The difficulty with this site is its mixed chemistry. The target, a bacterial zinc finger DksA/TraR C4-type domain-containing protein, presents a helical surface on which leucines and a valine lie among acidic and basic side chains. An antibody Fv has to cover the nonpolar patches while finding partners for any charged groups it takes out of water.

Target sequence: MADRKLAANTVKRFKKRLENEQERLLAVVEVHSAEREEVRLTESAAERTPDPTSAEGGSMAFEFEKELSVDRNTRNLLKQIEGALDAIRDKTFGTCSSCGESIPVARLEAIPYTILCVTCSSDRR

Starting Fv: VH: QITLKESGPTLVKPTQTLTLTCTFSGFGYLFHLLDASWIRQPPGKALEWLASIDRYLEKYYNPSLKSRLTVTKDTSKNQVVLTMTNMDPVDTATYYCAREVAGTFAYWGQGTLVTVSS VL: DIQMTQSPSSLSTSVGDRVTITCRASQDIDNDLAWYQQKPGKAPKLLIYDATNLHSGVASRFSGSGSGTDFTFTISSLQPEDVATYFCQQGYTDSSTFGQGTKLEIK

Structure prediction before any mutation:
Amino acid sequence: MADRKLAANTVKRFKKRLENEQERLLAVVEVHSAEREEVRLTESAAERTPDPTSAEGGSMAFEFEKELSVDRNTRNLLKQIEGALDAIRDKTFGTCSSCGESIPVARLEAIPYTILCVTCSSDRR
Amino acid sequence: QITLKESGPTLVKPTQTLTLTCTFSGFGYLFHLLDASWIRQPPGKALEWLASIDRYLEKYYNPSLKSRLTVTKDTSKNQVVLTMTNMDPVDTATYYCAREVAGTFAYWGQGTLVTVSS
Amino acid sequence: DIQMTQSPSSLSTSVGDRVTITCRASQDIDNDLAWYQQKPGKAPKLLIYDATNLHSGVASRFSGSGSGTDFTFTISSLQPEDVATYFCQQGYTDSSTFGQGTKLEIK
């Protein structure tokens, strides 16, 4: 392969896929966030809202994070999609962010939000 | 569900500046990932896109109105704000905010009618 | 600036009829075209994106086709609740534009 860069039309197709998948995931998160906000507002009416930057507020934020453990996969996917969209903006999409090697198109077709090649993805801890 | 709500004055005098606020509900900190747009519709007429602001805070304006428009995004309040200067009776319209997904306006607020008259 | 021209401007037809609305772009916009439904007093509702894809929750009687400059929106069998104005919109450029609309009525 003589060129490590994807064609502009190919990048545009992946961008649309990523934005549409992000939309699907945000719709799920929106429902859970609305439910959590109703609970939080009810609790705030009875007690002080914690500051997440304090020791006590940090503990409350950790409890909310634990309650959203089912949604952790959704959060991780949203974070990866954001990283892939950032790579598109920065014109580095399709290049492994760890080793700099090209990510095969077949891998991008299967996992459009990946910013890592297979090797570097397997090395994550 | 996605919820967007426009707020601001319903009556503006000619030459005044209009400020409209769109509030996004249910997203919390994920609001920073959203792209937003403003569209207006004069009574009985076609839709006209005014401005957009993306997740990178890049701004896009209708070229015929660009000198009169400013759009901003306040992630601390989950709000997108449109300012339009030098209002004229021809600017009487229903103003909508919308969430933009891949160049398409996927979700809309209910709209707010702004009347420009003395 | 890309001009979007819809045809016809209005249409009156019967329940059960097939409805076709066309939209022509002043330049090639690939497949970056959307169709919206707007009922009186309501905000527009997205029906179709990328020329052919139904948005979530949209009835299967709605469809879209075309690419480049010529696009078609179809209702396979008109229902009473489909009385509305329909708009096309291009998202190809940073300066989005809408068609002038097609008012659909039932005779």
């Amino acid at each position: 392969m003589a060129d490590r860069k994807l064609a502009a039309n190919t990048v545009k197709r992946f961008k649309k896929r990523l934005e549409n998948e992000q939309e699907r995931l945000l719709a799920v998160v929106e429902v859970h966030s609305a439910e959590r906000e109703e609970v939080r507002l009810t609790e705030s009416a009875a007690e002080r809202t914690p500051d997440p930057t304090s020791a006590e507020g940090g503990s409350m934020a950790f409890e909310f994070e634990k309650e959203l453990s089912v949604d952790r996969n959704t959060r991780n996917l949203l974070k990866q999609i954001e990283g892939a969209l950032d790579a598109i903006r920065d014109k580095t999409f399709g290049t492994c962010s760890s080793c700099g090697e090209s990510i095969p198109v077949a891998r991008l077709e299967a996992i459009p939000y990946t910013i890592l090649c297979v090797t570097c993805s397997s090395d994550r801890r | 569900q996605i919820t967007l709500k426009e707020s601001g004055p319903t009556l503006v005098k000619p030459t005044q500046t209009l400020t409209l606020t769109c509030t996004f509900s249910g997203f919390g900190y994920l609001f920073h990932l959203l792209d937003a747009s403003w569209i207006r519709q004069p009574p009985g007429k076609a839709l006209e896109w005014l401005a957009s602001i993306d997740r990178y805070l890049e701004k896009y304006y209708n070229p015929s109105l660009k000198s009169r428009l400013t759009v901003t995004k306040d992630t601390s309040k989950n709000q997108v704000v449109l300012t339009m200067t030098n209002m004229d009776p021809v600017d009487t319209a229903t103003y909508y905010c919308a969430r933009e997904v891949a160049g398409t306006f996927a979700y809309w607020g209910q709209g707010t009618l702004v009347t420009v008259s003395s | 600036d890309i001009q979007m021209t819809q045809s016809p401007s209005s249409l009156s037809t019967s329940v059960g009829d097939r409805v076709t609305i066309t939209c022509r772009a002043s330049q090639d916009i690939d497949n970056d075209l959307a169709w919206y439904q707007q009922k009186p007093g309501k905000a527009p509702k997205l029906l179709i994106y990328d020329a052919t894809n139904l948005h979530s929750g949209v009835a299967s009687r709605f469809s879209g086709s075309g690419s480049g400059t010529d696009f078609t929106f179809t209702i396979s069998s008109l229902q009473p609740e489909d009385v509305a104005t329909y708009f096309c919109q291009q998202g190809y450029t940073d300066s989005s534009t809408f068609g002038q609309g097609t008012k659909l009525e039932i005779k």

All structures and binding effects here are predicted by computation, and none has been measured in a lab. Numbering runs sequentially along each chain instead of following an antibody scheme. Binder residues are marked heavy or light, and the others belong to the target. Each round is compared with the parent sequence, meaning the best design up to that point.

Round 1 tries light Asn31→Ser in CDR-L1, where the asparagine hydrogen bonds to target Lys16. The edit is predicted to be tolerated, with no real gain, so the parent sequence stays. The shorter serine only grazes the lysine. That probably costs little because Lys16 also has salt bridges to light Asp32 and light Asp50.

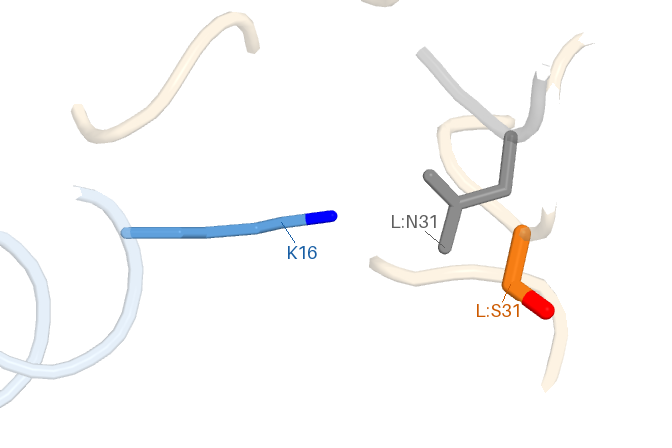
Light Asn31→Ser beside target Lys16, with the old side chain in gray, the new one in orange and the target in blue. Here and below, any dashes link polar atoms that lie close in one sampled model; the text counts only contacts that most of the models share.

Round 2 makes heavy Phe27→Tyr in CDR-H1, adding a hydroxyl to a ring that just brushes target Leu26. Computed binding is about the same, and the edit is not kept. The tyrosine has no lasting target contact, the Fv shifts, and framework residue heavy Ile2 loses its backbone hydrogen bond to Glu30. That bond appears to be dispensable.

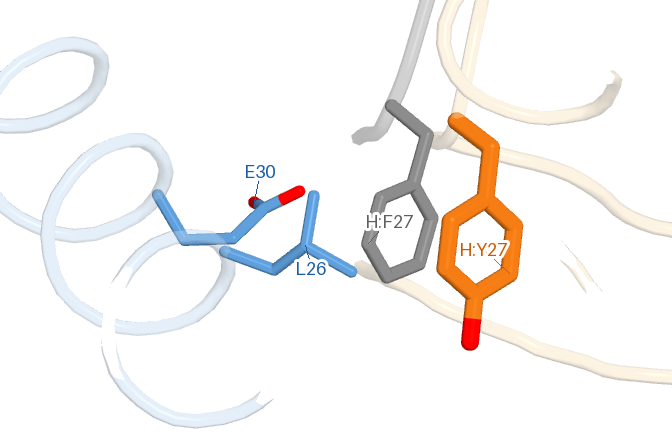
Heavy Phe27→Tyr with target Leu26 and Glu30.

Round 3 is heavy Arg55→Asn in CDR-H2, where the arginine donates a hydrogen bond to target Gln22. The variant comes out far behind in the prediction and is dropped. Its complex cannot be modelled reliably, so there are no new contacts to interpret. Asparagine may be too short to reach Gln22, and losing a positive charge could also matter near the acidic Glu19.

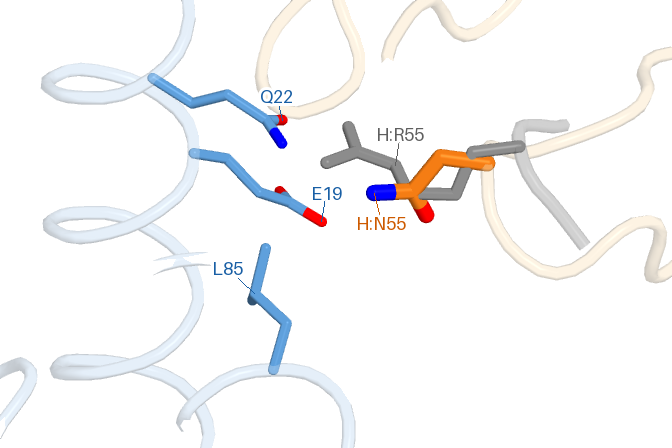
Heavy Arg55→Asn with target Glu19, Gln22 and Leu85.

In round 4, heavy Leu33→Tyr replaces a CDR-H1 leucine that rests against target Glu82. The predicted effect is strongly negative, and the leucine stays. No trustworthy binding arrangement emerges for the variant. One plausible explanation is that the space against the helices fits a compact aliphatic group but cannot take a long, rigid phenol.

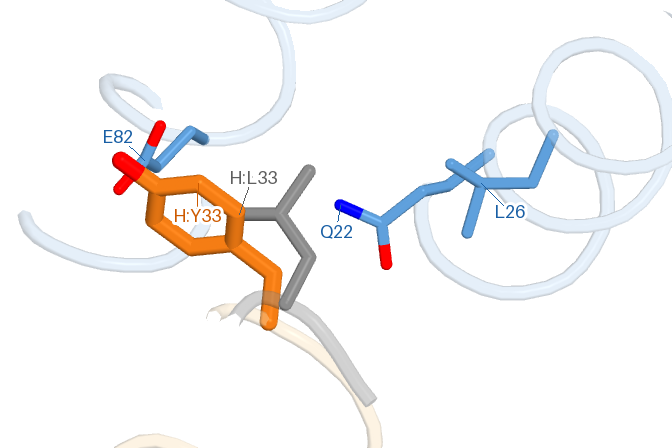
Heavy Leu33→Tyr laid onto the pose of the parent sequence, with target Gln22, Leu26 and Glu82.

Round 5 tests light Tyr92→Lys in CDR-L3, where the ring makes only glancing contact with target Lys12. Computed binding goes down sharply, so the edit is discarded. The placement of the Fv becomes uncertain, and the faint original contact does not explain so large a loss. The new lysine might repel Lys12, or the ring might be needed to support the surrounding loops.

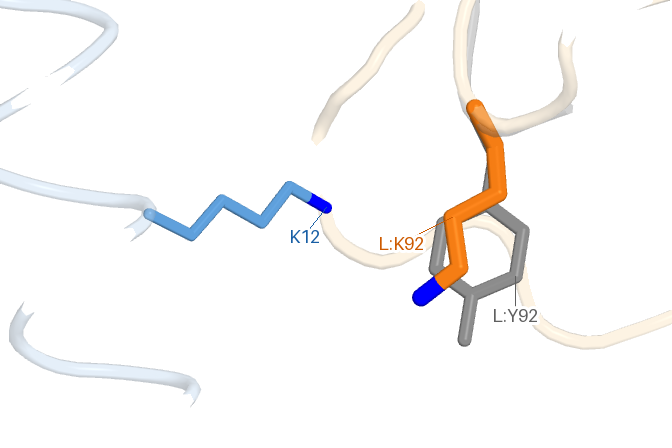
Light Tyr92→Lys near target Lys12.

Round 6 brings heavy Tyr56→Trp in CDR-H2. The tyrosine lies against target Asp86 and Arg89 and hydrogen bonds to both the side chain and backbone of Asp86. The edit is predicted to be advantageous and enters the parent sequence. Tryptophan gives up the backbone bond but still bonds to Asp86, while its ring covers Leu85 and Arg89. Elsewhere, heavy Phe27 settles against Leu26. The indole likely suits this spot because it offers a broad face to the leucine while retaining a donor for the acid.

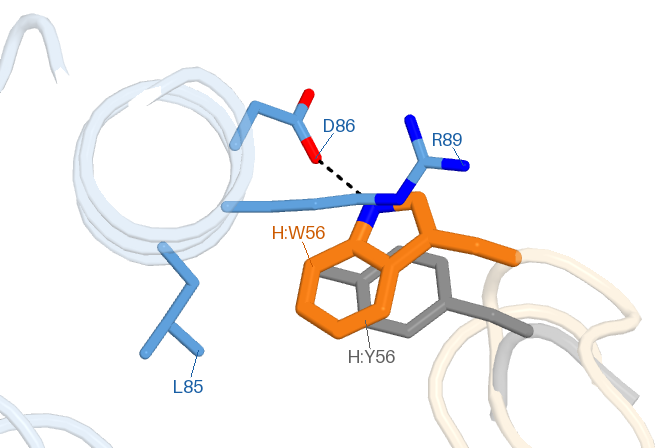
Heavy Tyr56→Trp with target Leu85, Asp86 and Arg89.

Round 7 tries heavy Leu30→Phe in CDR-H1. In the current parent sequence, this leucine sits on the nonpolar patch formed by target Leu26, Val29 and Leu78. The predicted effect is neutral, and the edit is left out. Phenylalanine covers the same patch and extends to Arg75, but packing is lost between heavy Phe27 and Leu26 and between light Asp50 and Lys16. The gains and losses may simply cancel.

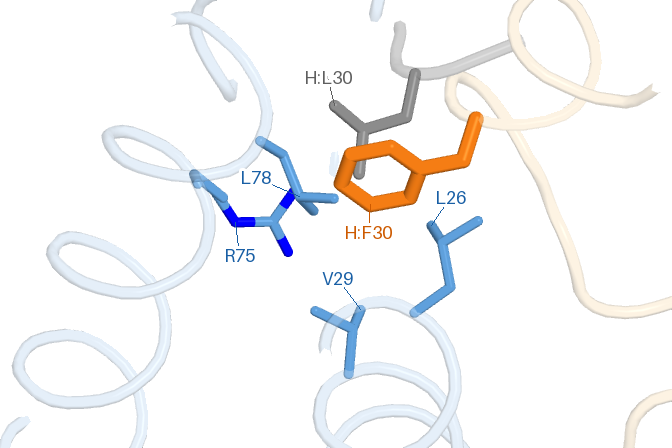
Heavy Leu30→Phe with target Leu26, Val29, Arg75 and Leu78.

In round 8, light Asp50→Ser removes a CDR-L2 carboxylate that lies against target Lys16 and forms a salt bridge with it. The variant comes out level in the prediction, leaving the parent sequence as it is. Serine makes no persistent contact with the target. An exposed salt bridge often barely repays the cost of shedding water, and light Asp32 may be partner enough for this lysine.

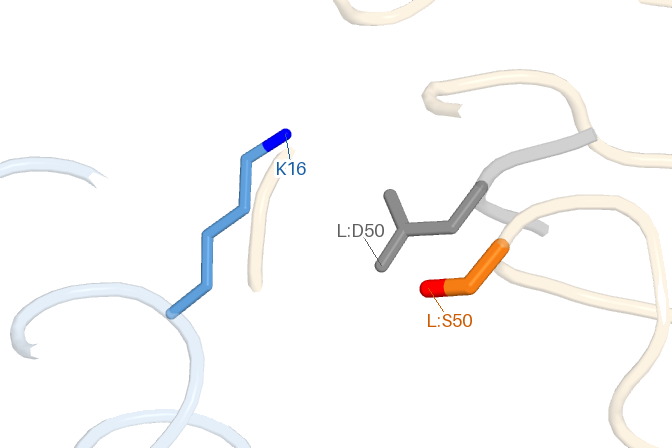
Light Asp50→Ser beside target Lys16.

Round 9 is heavy His32→Tyr in CDR-H1, where the histidine hydrogen bonds to target Glu82. Computed binding hardly moves, and histidine is retained. Tyrosine also bonds to Glu82 and adds some packing there, while heavy Phe27 loses its packing against Leu26 and heavy Tyr107 its packing against Glu23. Either ring seems able to serve as the donor, with no net reward for the larger one.

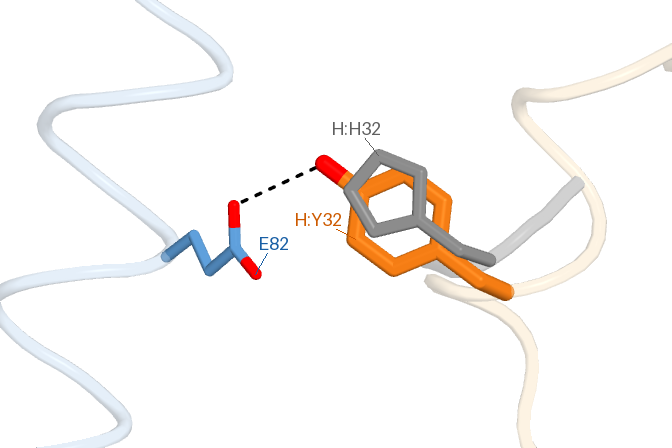
Heavy His32→Tyr beside target Glu82.

Round 10 tests heavy Leu33→Lys, at a position that now touches both target Leu78 and Glu82. This is predicted to be severely damaging and is rejected. The lysine does form a salt bridge with Glu82, but it loses Leu78 and the Fv repositions, bringing heavy Ala102 onto Lys16 and taking heavy Phe27 off Leu26. Together with the tyrosine result, this suggests that the position needs a nonpolar side chain of moderate size. A charge pair apparently cannot make up for the lost fit.

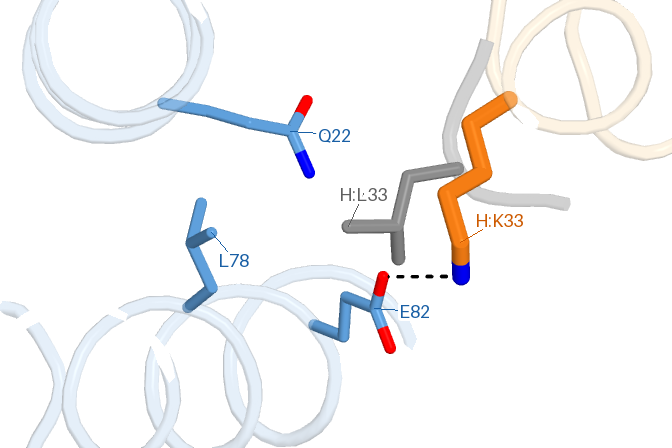
Heavy Leu33→Lys with target Gln22, Leu78 and Glu82.

Round 11 makes heavy Ala106→Arg in CDR-H3, where the alanine has no consistent contact with the target. Computed binding goes up, and the arginine joins heavy Trp56 in the parent sequence. It hydrogen bonds to target Asn20, although the packing of heavy Phe27 against Leu26 is lost. The likely benefit is reach, since a long donor can span a gap that a methyl group cannot. Its charge should also suit a helix carrying Glu19 and Glu23.

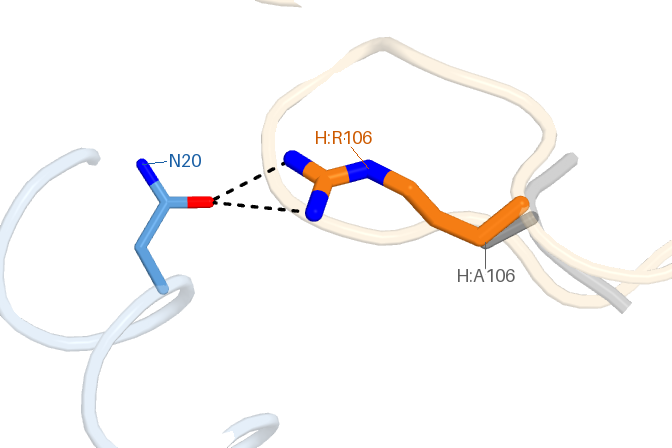
Heavy Ala106→Arg with target Asn20.

Round 12 tries light His55→Tyr in CDR-L2, another position without a stable target contact. The variant comes out ahead in the prediction and becomes the parent sequence. Tyrosine lies against target Glu23 and hydrogen bonds to it. The neighbours adjust too: heavy Arg106 takes over the Glu23 salt bridge from heavy Arg99, and heavy Ala102 gains a backbone hydrogen bond to Glu19. The improvement may reflect both the longer reach of the phenol and this reorganized polar network.

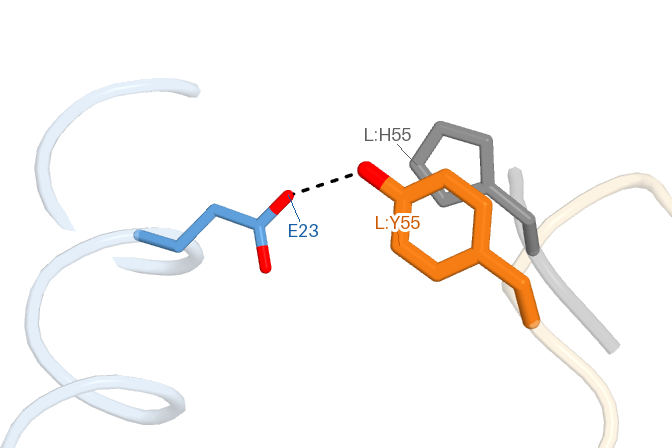
Light His55→Tyr beside target Glu23.

In round 13, heavy Tyr29→Glu puts an acid in CDR-H1 in place of a ring that only skims target Arg75. The edit is predicted to be tolerated but is not carried forward. Despite the opposite charges, the glutamate forms no steady contact with Arg75 or any other target residue. It probably remains surrounded by water at the edge of the interface.

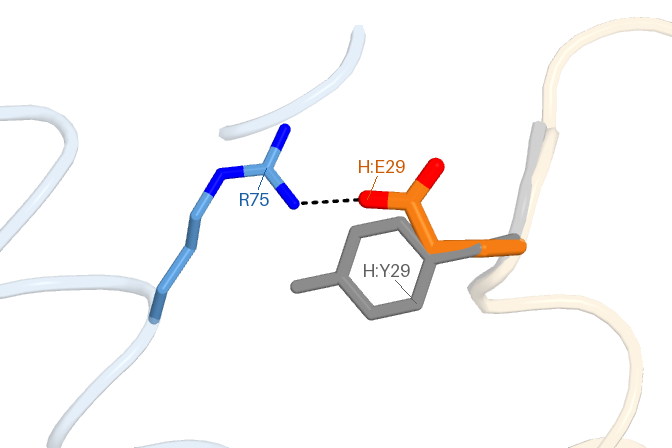
Heavy Tyr29→Glu near target Arg75.

Round 14 is heavy Leu30→Tyr, with the leucine now resting on target Leu26 and Val29. Computed binding is essentially unchanged, so leucine remains. Tyrosine keeps both contacts, adds Leu78 and hydrogen bonds to Arg75, while heavy Leu33 picks up packing against Gln22. As with phenylalanine, the added contacts bring no clear advantage, which suggests that leucine already supplies most of what this patch rewards.

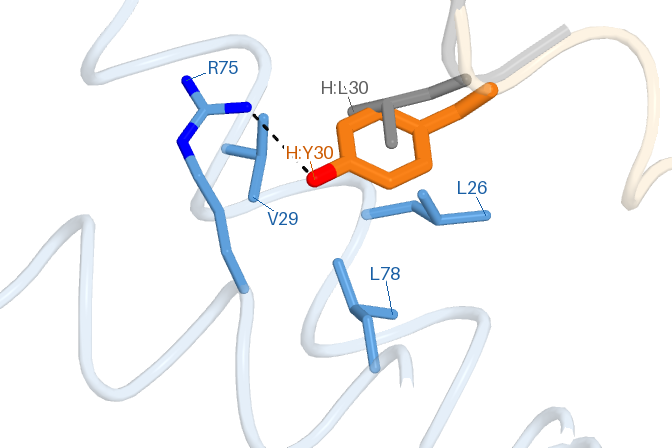
Heavy Leu30→Tyr with target Leu26, Val29, Arg75 and Leu78.

Round 15 tests heavy Gly103→Ala, at a CDR-H3 position that does not regularly touch the target. The predicted effect is neutral, and glycine stays. Alanine does not engage the target either. The loop seems to have room for a methyl group, and any stiffening it brings makes no evident difference.

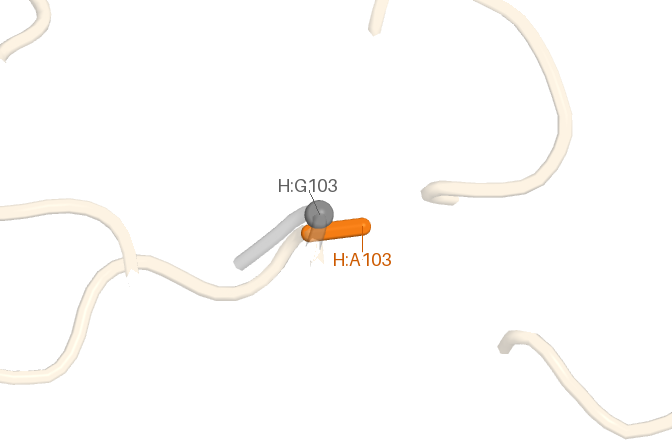
Heavy Gly103→Ala, with no target residue near enough to be drawn.

Round 16 makes heavy Trp56→Tyr, restoring the starting residue where the indole covers target Leu85 and Arg89 and bonds to Asp86. The two come out about even in the prediction, so the parent sequence keeps tryptophan. Tyrosine lies against Asp86 and Arg89, hydrogen bonding to the Asp86 side chain and to the backbone of Leu85 and Asp86. Those bonds may offset the lost leucine packing. The advantage of tryptophan in round 6 therefore seems to depend on the rest of the sequence, as it is no longer evident with heavy Arg106 and light Tyr55 present.

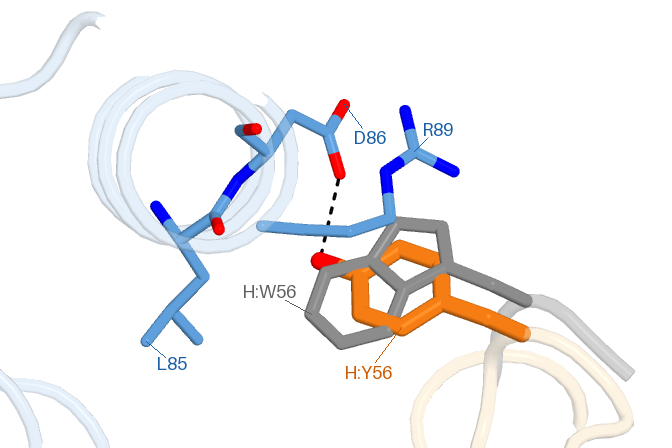
Heavy Trp56→Tyr with target Leu85, Asp86 and Arg89.

The best design in the series carries heavy Tyr56→Trp/heavy Ala106→Arg/light His55→Tyr. It comes out far ahead of the starting Fv in the prediction, and its interface is modelled with confidence.

Final Fv: VH: QITLKESGPTLVKPTQTLTLTCTFSGFGYLFHLLDASWIRQPPGKALEWLASIDRWLEKYYNPSLKSRLTVTKDTSKNQVVLTMTNMDPVDTATYYCAREVAGTFRYWGQGTLVTVSS VL: DIQMTQSPSSLSTSVGDRVTITCRASQDIDNDLAWYQQKPGKAPKLLIYDATNLYSGVASRFSGSGSGTDFTFTISSLQPEDVATYFCQQGYTDSSTFGQGTKLEIK

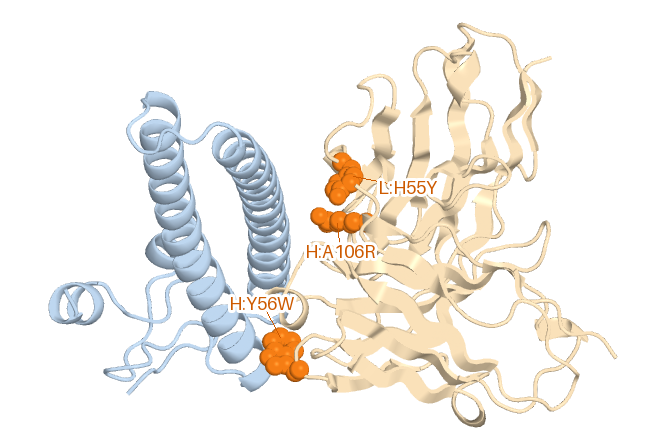
The whole final complex, with the target in pale blue, the Fv in pale orange and the side chains that differ from the start as orange spheres.

For this target, the predictions favor long hydrogen bond donors facing Asn20 and Glu23. Heavy Arg106 reaches both, and light Tyr55 and heavy Tyr107 also bond to Glu23. They favor a compact nonpolar residue at heavy 33 against Leu78 and Glu82, arginine at heavy 55 for Gln22, and an aromatic donor at heavy 56 beside Leu85, Asp86 and Arg89, where tryptophan does at least as well as tyrosine. At heavy 30, leucine, phenylalanine and tyrosine serve about equally well over Leu26 and Val29. Light Asp32 pairs with Lys12 and Lys16, though no edit tests its importance, while light Asn31 and light Asp50 can each be replaced singly by serine.

The edits to avoid, according to the predictions, are tyrosine or lysine at heavy 33, asparagine at heavy 55 and lysine at light 92. Placing a charge near its opposite is not enough on this surface: the side chain apparently has to reach its partner without giving up a good nonpolar fit.